Engineer: We have an antibody Fv against a PH domain-containing protein from Eubacteriales.

The target sequence: MTKRERDNWIVNIENTAAVIESQLGAAVVEAVFRRYGAHGTGDLRSSDLPDIFSELYAIEADLN

The starting binder: VH: EVQLQQSGPELVKPGASVKMSCKASGYTFPYSLVNWVKQSHGKSLEWIGRINIDNGVTFYNQKFKGKATLTVDKSSRTAHMELRSLTSADSALYFCVRSLKKKGVSRRYWGQGTTVTVSS VL: DILLTQSPAILSVSPGERVSFSCRASQSVDKLLHWYQQRTNGSPRLVIKYASILNSGIPSRFSGSGSGTDFTLSINSVESEDIADYYCQQIYDLPSTFGGGTKLEIK

The predicted pose of the binder on its target:
């Protein structure tokens, strides 16, 4: 994964997480990150980015 | 209309394998994760695992590792689950579960279920 | 694995009564708990998401409350169409797990 690709995934993850956090609270987002051994976007493995985004995006879908 | 369609019922002998399918239609946007759930006779619900239909990455409930295999057919975007070495304990109703969006509205859909009956 | 304990196994009430379903988790699941309704021969239907959010298309007589380990689904005036099995599901940790269910009967 290129740095540009990684940065694009991180932006999308952060945007989606912010929406979830505003509606359900930070603990929900933290629980999702913990499943990938992470405390924030900075310590996510590049190989996990599409899957964590999919999980966060599915939560956002539930909020609509 | 949005649909999450599963393959038909299976009557099989002990020791056999079965492969079932889950296909979504009628959506404008399909979320990537497909979950599979077993409902045993009498009520019990168990999460089997999930697959990311875009990249094939899987997470399994440890209880179902070696029993269930989740795959995706990329050309049709159909999710599949194979159950191997079937016993009477595998007789159950199996659901796929997925979020789908149409015209800005997202909902969680459960398929109609695939019944697996293992008999000698 | 996070154990979800639903009680009682059967609730038997008269039409128009309020009913409450209990789900208790073996450890905190924050608000990451869903409630499902399953009618005879039907697929599960999401009723309450994230402990307290009413799912689109579900009647307003349904509500959910709780956070952490203790969760309640309530129907404030039971109707005959509410006869079903009700399940809680946690999505906090993998594997995701379900409660054993509570059957709602109408007298």
């Amino acid at each position: 994964m290129t740095k540009r690709e990684r940065d694009n995934w991180i932006v999308n993850i952060e945007n989606t997480a912010a929406v979830i956090e505003s509606q359900l609270g930070a603990a929900v987002v933290e629980a999702v990150f913990r499943r990938y051994g992470a405390h924030g976007t900075g310590d996510l493995r590049s190989s996990d980015l599409p899957d964590i985004f999919s999980e966060l995006y599915a939560i956002e879908a539930d909020l609509n | 209309e949005v649909q999450l369609q599963q393959s038909g019922p299976e009557l099989v002998k002990p020791g056999a394998s079965v492969k079932m399918s889950c296909k979504a239609s009628g959506y404008t946007f399909p979320y990537s994760l497909v979950n599979w759930v077993k409902q045993s006779h009498g009520k019990s619900l168990e999460w089997i695992g999930r697959i990311n239909i875009d990249n094939g990455v899987t997470f399994y409930n440890q209880k179902f590792k070696g029993k269930a295999t989740l795959t995706v057919d990329k050309s049709s975007r159909t999710a599949h689950m194979e159950l191997r070495s079937l016993t009477s304990a595998d007789s159950a109703l199996y659901f796929c579960v997925r979020s789908l969006k149409k015209k800005g509205v997202s909902r969680r859909y459960w398929g109609q279920g695939t019944t697996v009956t293992v008999s000698s | 694995d996070i154990l979800l304990t639903q009680s009682p196994a059967i609730l038997s009430v008269s039409p128009g009564e309020r009913v409450s379903f209990s789900c208790r988790a073996s450890q905190s699941v924050d608000k990451l708990l869903h409630w499902y309704q399953q009618r005879t021969n039907g697929s599960p239907r999401l009723v309450i998401k994230y402990a307290s959010i009413l799912n689109s298309g579900i009647p307003s007589r349904f509500s959910g409350s709780g956070s952490g380990t203790d969760f309640t689904l309530s129907i404030n005036s039971v109707e005959s169409e509410d006869i079903a099995d009700y399940y809680c599901q946690q999505i906090y940790d993998l594997p995701s797990t379900f409660g054993g269910g509570t059957k709602l009967e109408i007298k």

How does it sit?

Analyst: All structures and binding outcomes here are computed, not measured. HC and LC mark the binder's heavy and light chains, each numbered sequentially.

The Fv lies against target helices. HC F29 and Y31 rest on target Y57, HC L33 covers target S54 and E55, and HC R50 and R108 form salt bridges with target E55 and D62, respectively. LC L32 meets target V28, LC Y50 lies against target L24, I59 and D62, and LC CDR3 reaches target A31, R34 and R35.

Engineer: Does LC Y92D bring stronger binding than the starting design?

Analyst: No, predicted binding weakens, so the start stands. In CDR3, the tyrosine packs against target A31 and R34 and hydrogen-bonds to R34 and, through its backbone, R35. Aspartate might seem suited to those arginines, but it yields no reliable pose. Losing the ring may matter, though there are no new contacts to judge by.

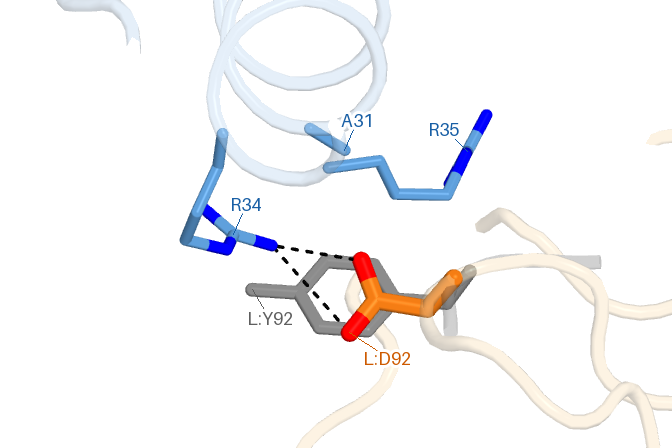
LC Y92D near target A31, R34 and R35, with the old side chain gray, the new one orange and target residues blue. Here and below, any dashes link polar atoms that lie close in one sampled model; the text follows the consensus of the predictions, so the two can differ.

Engineer: Would HC L33F, HC V57H and LC I91T together be worth keeping?

Analyst: Yes, predicted binding improves greatly, and all three carry forward. HC F33 in CDR1 extends the leucine's packing on target S54 and E55 to D51. In CDR2, HC H57 hydrogen-bonds to target D51, where valine had no steady contact. HC N55 also bonds to that aspartate, and HC N52 switches to it from target S54. LC T91 retains the backbone bond to target R35. Surrounding a carboxylate with donors plausibly helps, but no single edit can take the credit.

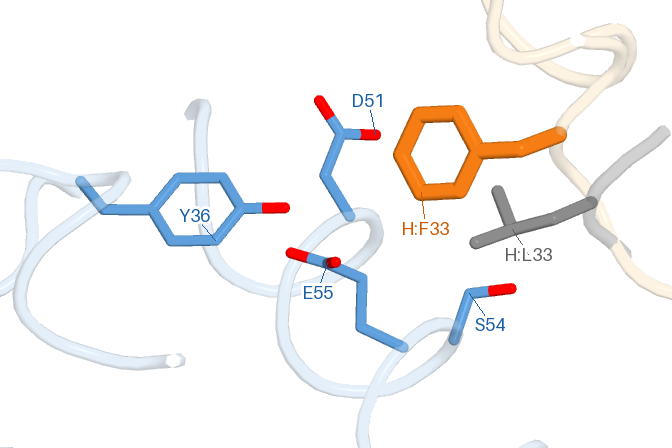
HC L33F with target Y36, D51, S54 and E55.

Engineer: Is LC I53L an upgrade or a downgrade?

Analyst: Neither; it is a predicted sideways move and isn't adopted. The CDR2 isoleucine grazes target L24 and L63, and leucine grazes only L63. Similar side chains at the rim probably have little to change.

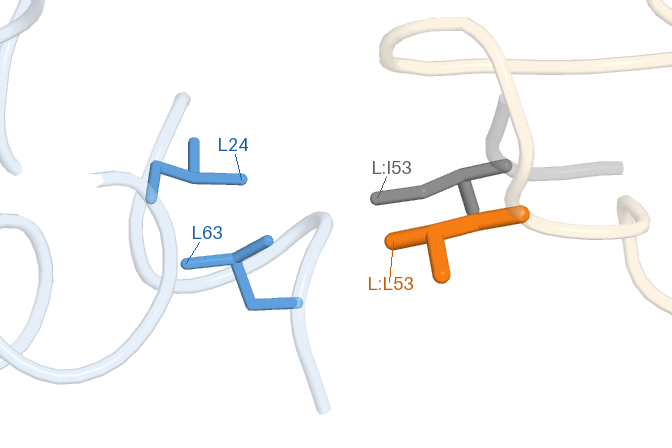
LC I53L beside target L24 and L63.

Engineer: Would HC Y31W, S32Q and F33G hurt binding?

Analyst: Yes, they're predicted to hurt badly. HC W31 trades the tyrosine's target Y57, A58 and A61 contacts for W9, P50, F53 and S54. HC Q32 loses serine's hydrogen bonds to target S54, and HC G33 gives up the ring's packing across target D51, S54 and E55. The larger tryptophan apparently cannot offset those CDR1 losses.

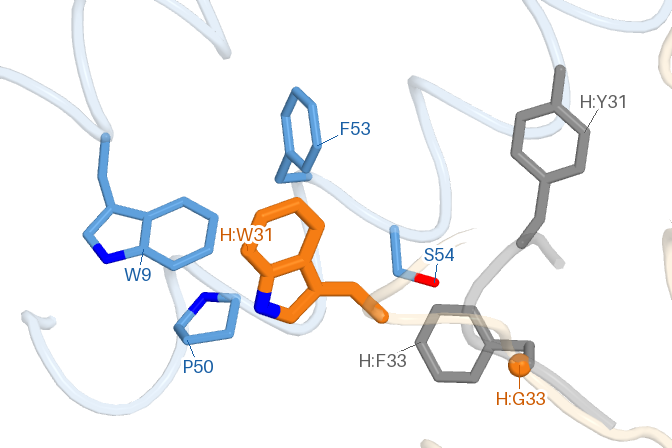
HC Y31W and F33G with target W9, P50, F53 and S54, the old binder overlaid on the new pose.

Engineer: Does HC S99R bind more strongly than the best design so far?

Analyst: Yes, stronger binding is predicted, and it stays. The CDR3 serine had no steady contact. Arginine packs along target A58 and A61, hydrogen-bonds to the A58 backbone and forms a salt bridge with D62, so its length and charge appear to suit this spot. Meanwhile HC Y31 gains packing on target W9, F53 and S54, and HC S32 loses a bond to target S54.

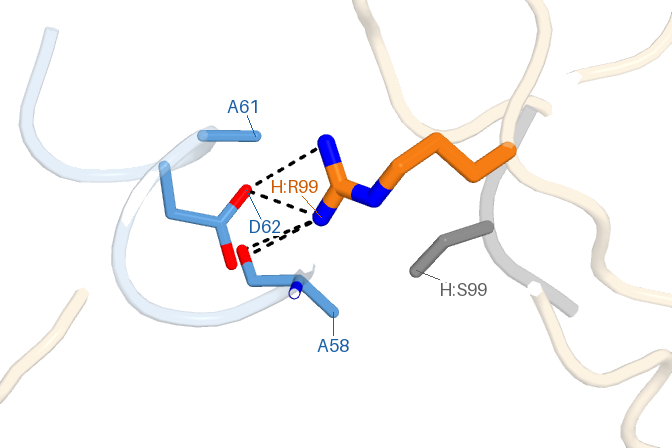
HC S99R with target A58, A61 and D62.

Engineer: Would LC L32F with Y92V be worth adopting?

Analyst: No, predicted binding declines. LC F32 in CDR1 spreads from target V28 to A31, V32 and I59. LC V92 makes a backbone bond to target R35 but lacks tyrosine's packing on A31 and hydrogen bond to R34. The wider hydrophobic contact seemingly doesn't repay that loss, although the edits aren't separated.

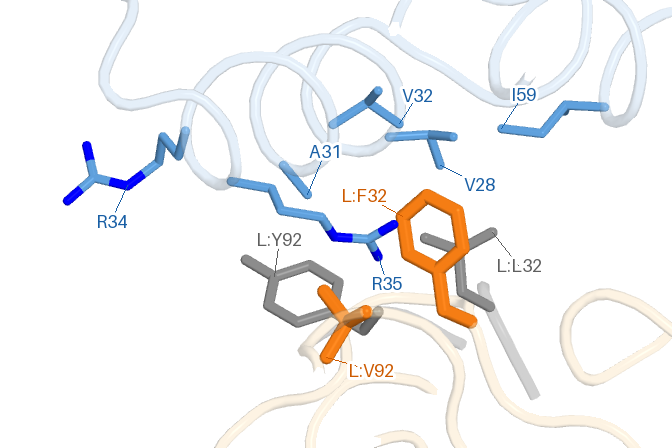
LC L32F and Y92V with target V28, A31, V32, R34, R35 and I59.

Engineer: Is HC P30K a step up or down?

Analyst: Neither, by the prediction, so proline stays. Neither side chain makes steady target contact from this CDR1 position, which probably leaves the added charge without a partner.

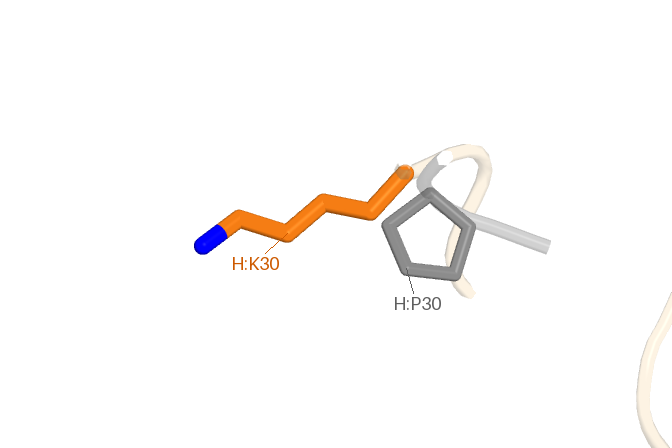
HC P30K, with no target residue close enough to draw.

Engineer: Would HC Y31N with F33R harm binding?

Analyst: Yes, a large loss is predicted. HC N31 only brushes target S54, whereas tyrosine covered W9, F53, S54 and Y57. HC R33 hardly meets target D51 or E55, despite their opposite charge, and HC R99 slips off target A61. This surface seems to reward aromatic packing over these polar replacements.

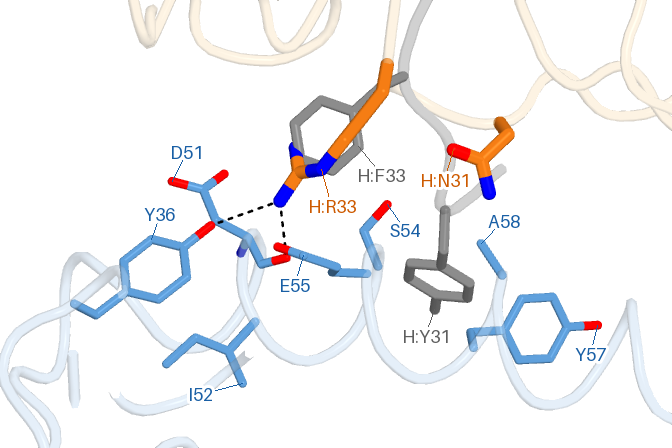
HC Y31N and F33R with target D51, S54, E55, Y57 and A58.

Engineer: Do HC N52R and H57L strengthen binding?

Analyst: No, predicted binding is much weaker. HC R52 replaces asparagine's hydrogen bond to target D51 with a salt bridge, and also packs on target P50 and bonds to its backbone. But HC L57 cannot hydrogen-bond as histidine did, and HC N55 loses target D51 too. I infer that a cluster of compact donors suits this aspartate better than a long cation.

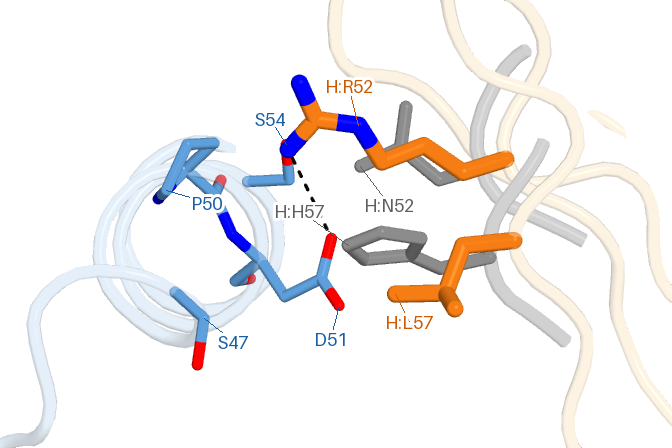
HC N52R and H57L with target S47, P50, D51 and S54.

Engineer: Would HC R50K with R99G be worth keeping?

Analyst: Not especially; predicted binding barely changes, and both arginines stay. HC K50 in CDR2 preserves the salt bridge to target E55 and still sits near the like charge of R35, but loses the bond to Y36. HC G99 gives up target A58, A61 and D62. HC F59 gains packing on target Y36, yet the contacts don't really explain the tie. Evidently HC R99 isn't indispensable in this combination.

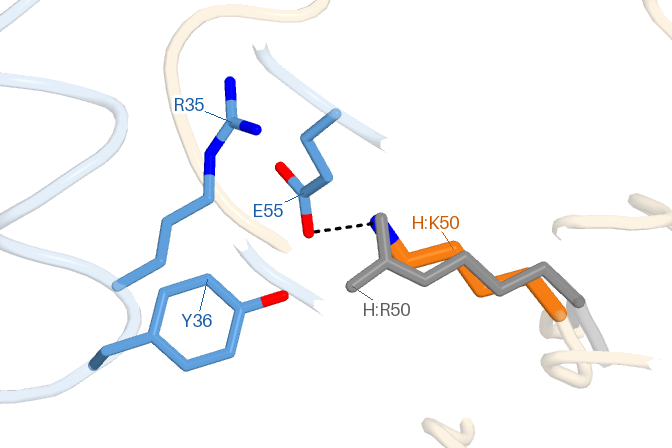
HC R50K with target R35, Y36 and E55.

Engineer: Are HC R50Y and S106F an upgrade or a downgrade?

Analyst: A large predicted downgrade. HC Y50 loses the salt bridge to target E55 and the hydrogen bond to Y36, scarcely reaching either. In CDR3, HC F106 packs on target A61, which serine only grazed, while HC R99 loses that contact. Since lysine was tolerated at HC 50, the missing positive charge is a plausible cause.

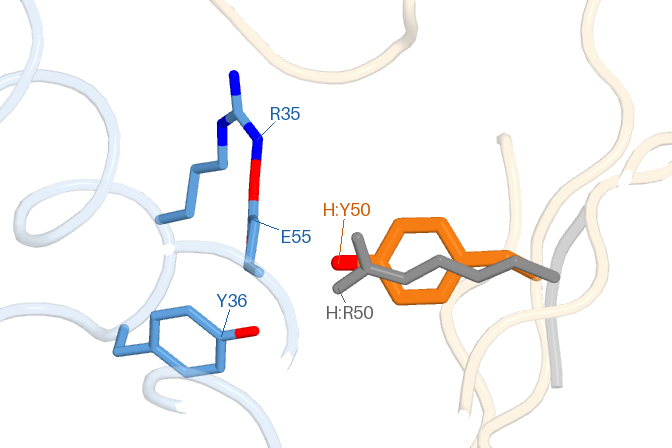
HC R50Y with target R35, Y36 and E55.

Engineer: Would HC F29L with LC K31L hurt binding?

Analyst: No, they're predicted to help, and both carry forward. HC L29 gives up phenylalanine's contact with target Y57. In LC CDR1, L31 packs on target L24, which lysine merely brushed, and HC F59 gains target Y36 and D51. Leucine is a natural partner for a hydrophobic patch, but its share of the gain is uncertain.

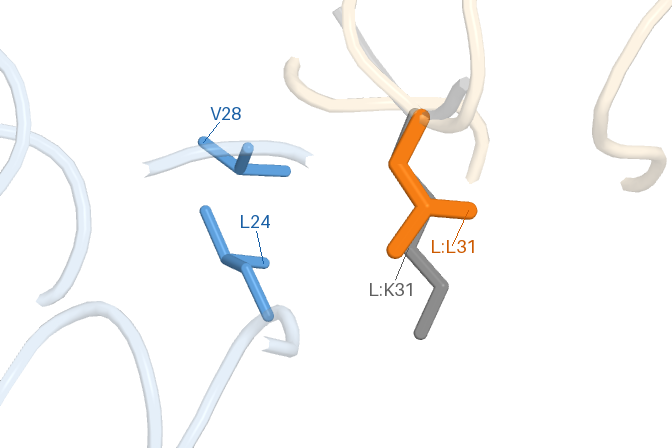
LC K31L with target L24 and V28.

Engineer: Do HC R50L and LC Y50F give stronger binding than the best design so far?

Analyst: No, predicted binding weakens. HC L50 loses target Y36 and E55. LC F50 in CDR2 still packs on target L24, I59 and D62 but has no hydroxyl to bond to D62. Framework residue LC K49 gains a salt bridge there, and HC Y31 shifts from target W9, F53 and S54 toward A58 and A61. Either lost polar anchor could account for the decline.

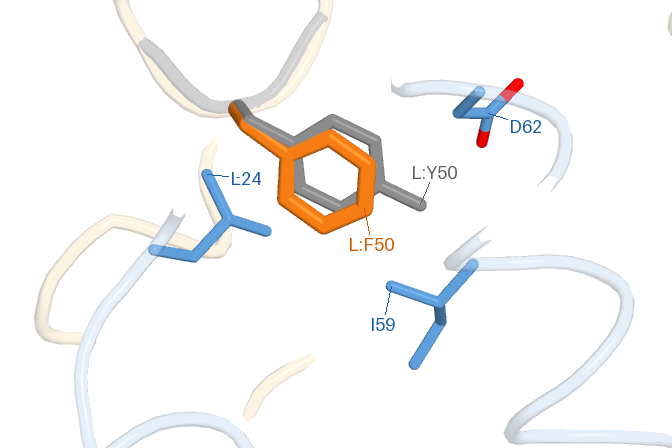
LC Y50F with target L24, I59 and D62.

Engineer: Would HC Y31G, HC F33E and LC L31F be worth adopting?

Analyst: No, predicted binding falls sharply. HC G31 abandons the target's aromatic patch. HC E33 hydrogen-bonds to target S54, but replaces ring packing with a negative charge near target D51 and E55, which is probably unfavorable. LC F31 only skims target L24, where leucine packed. LC T91 and Y92 also lose bonds to target R35 and R34, respectively.

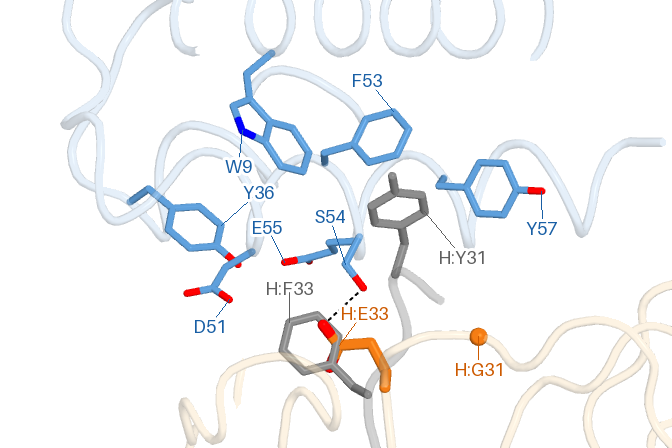
HC Y31G and F33E with target W9, D51, F53, S54, E55 and Y57.

Engineer: Are HC F59P, LC I53P and LC Y92N a move up or down?

Analyst: Far down, in the prediction. HC P59 loses the packing on target Y36 and D51, and LC P53 loses its faint contacts with target L24 and L63. Prolines may also strain these CDR2 backbones. LC N92 only brushes target A31, R34 and R35, which tyrosine engaged. LC D30 gains a salt bridge to target R34, apparently too little to compensate.

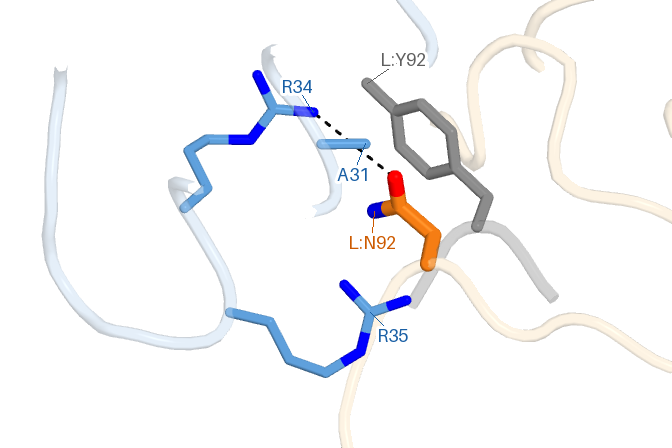
LC Y92N with target A31, R34 and R35.

Engineer: Would LC L32F, Y92H and D93T hurt binding?

Analyst: Yes, they're predicted to hurt considerably. The pose changes, with LC F32 meeting target A31, V32 and R35 instead of V28. LC H92 keeps the backbone bond to target R35 but loses A31 and R34, and LC T93 lacks aspartate's slight contact with target R35. The shifted pose makes individual blame uncertain.

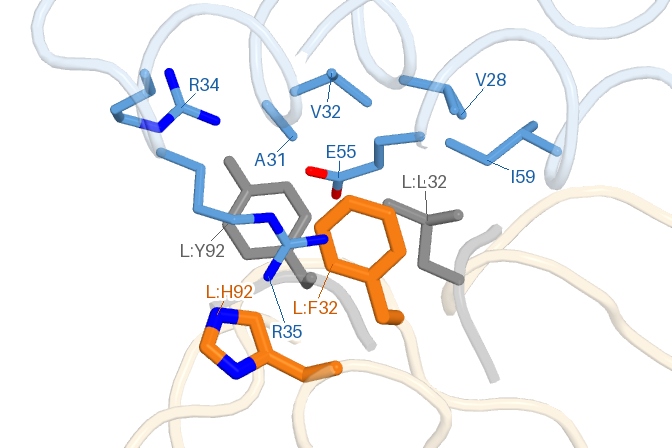
LC L32F and Y92H with target V28, A31, V32, R34 and R35.

Engineer: Which design comes out best overall?

Analyst: The one carrying HC F29L, L33F, V57H and S99R with LC K31L and I91T. It is predicted to bind far better than the start, with a confidently modelled interface.

Its sequence: VH: EVQLQQSGPELVKPGASVKMSCKASGYTLPYSFVNWVKQSHGKSLEWIGRINIDNGHTFYNQKFKGKATLTVDKSSRTAHMELRSLTSADSALYFCVRRLKKKGVSRRYWGQGTTVTVSS VL: DILLTQSPAILSVSPGERVSFSCRASQSVDLLLHWYQQRTNGSPRLVIKYASILNSGIPSRFSGSGSGTDFTLSINSVESEDIADYYCQQTYDLPSTFGGGTKLEIK

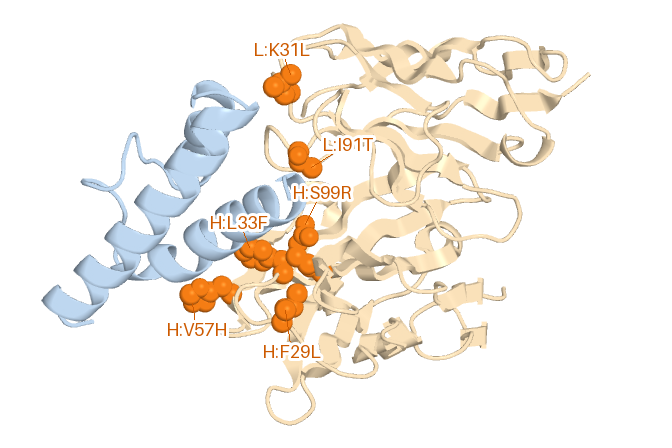
The whole final complex, with the target pale blue, the binder pale orange and side chains that differ from the start as orange spheres.

Engineer: What does this target want from a binder?

Analyst: The predictions favor aromatic rings at HC 31, against target W9, F53 and Y57, and at HC 33, across target D51, S54 and E55. They favor compact hydrogen-bond donors at HC 52, 55 and 57 around target D51, with HC F59 packing alongside, and a positive side chain at HC 50 for target E55. Target D62 is met by HC R108, LC K49, LC Y50 and HC R99, the last helpful alone but dispensable in one combination.

They also favor leucines at LC 31 and 32 against target L24 and V28, and tyrosine at LC 92 against target A31 and R34; every design replacing that tyrosine fares worse.

Many of these preferences rest on combined edits. With that caution, the predictions argue against stripping the HC CDR1 rings, breaking up the donors around target D51, neutralizing HC 50, or trading a well-packed ring for a charge simply because an opposite charge lies nearby.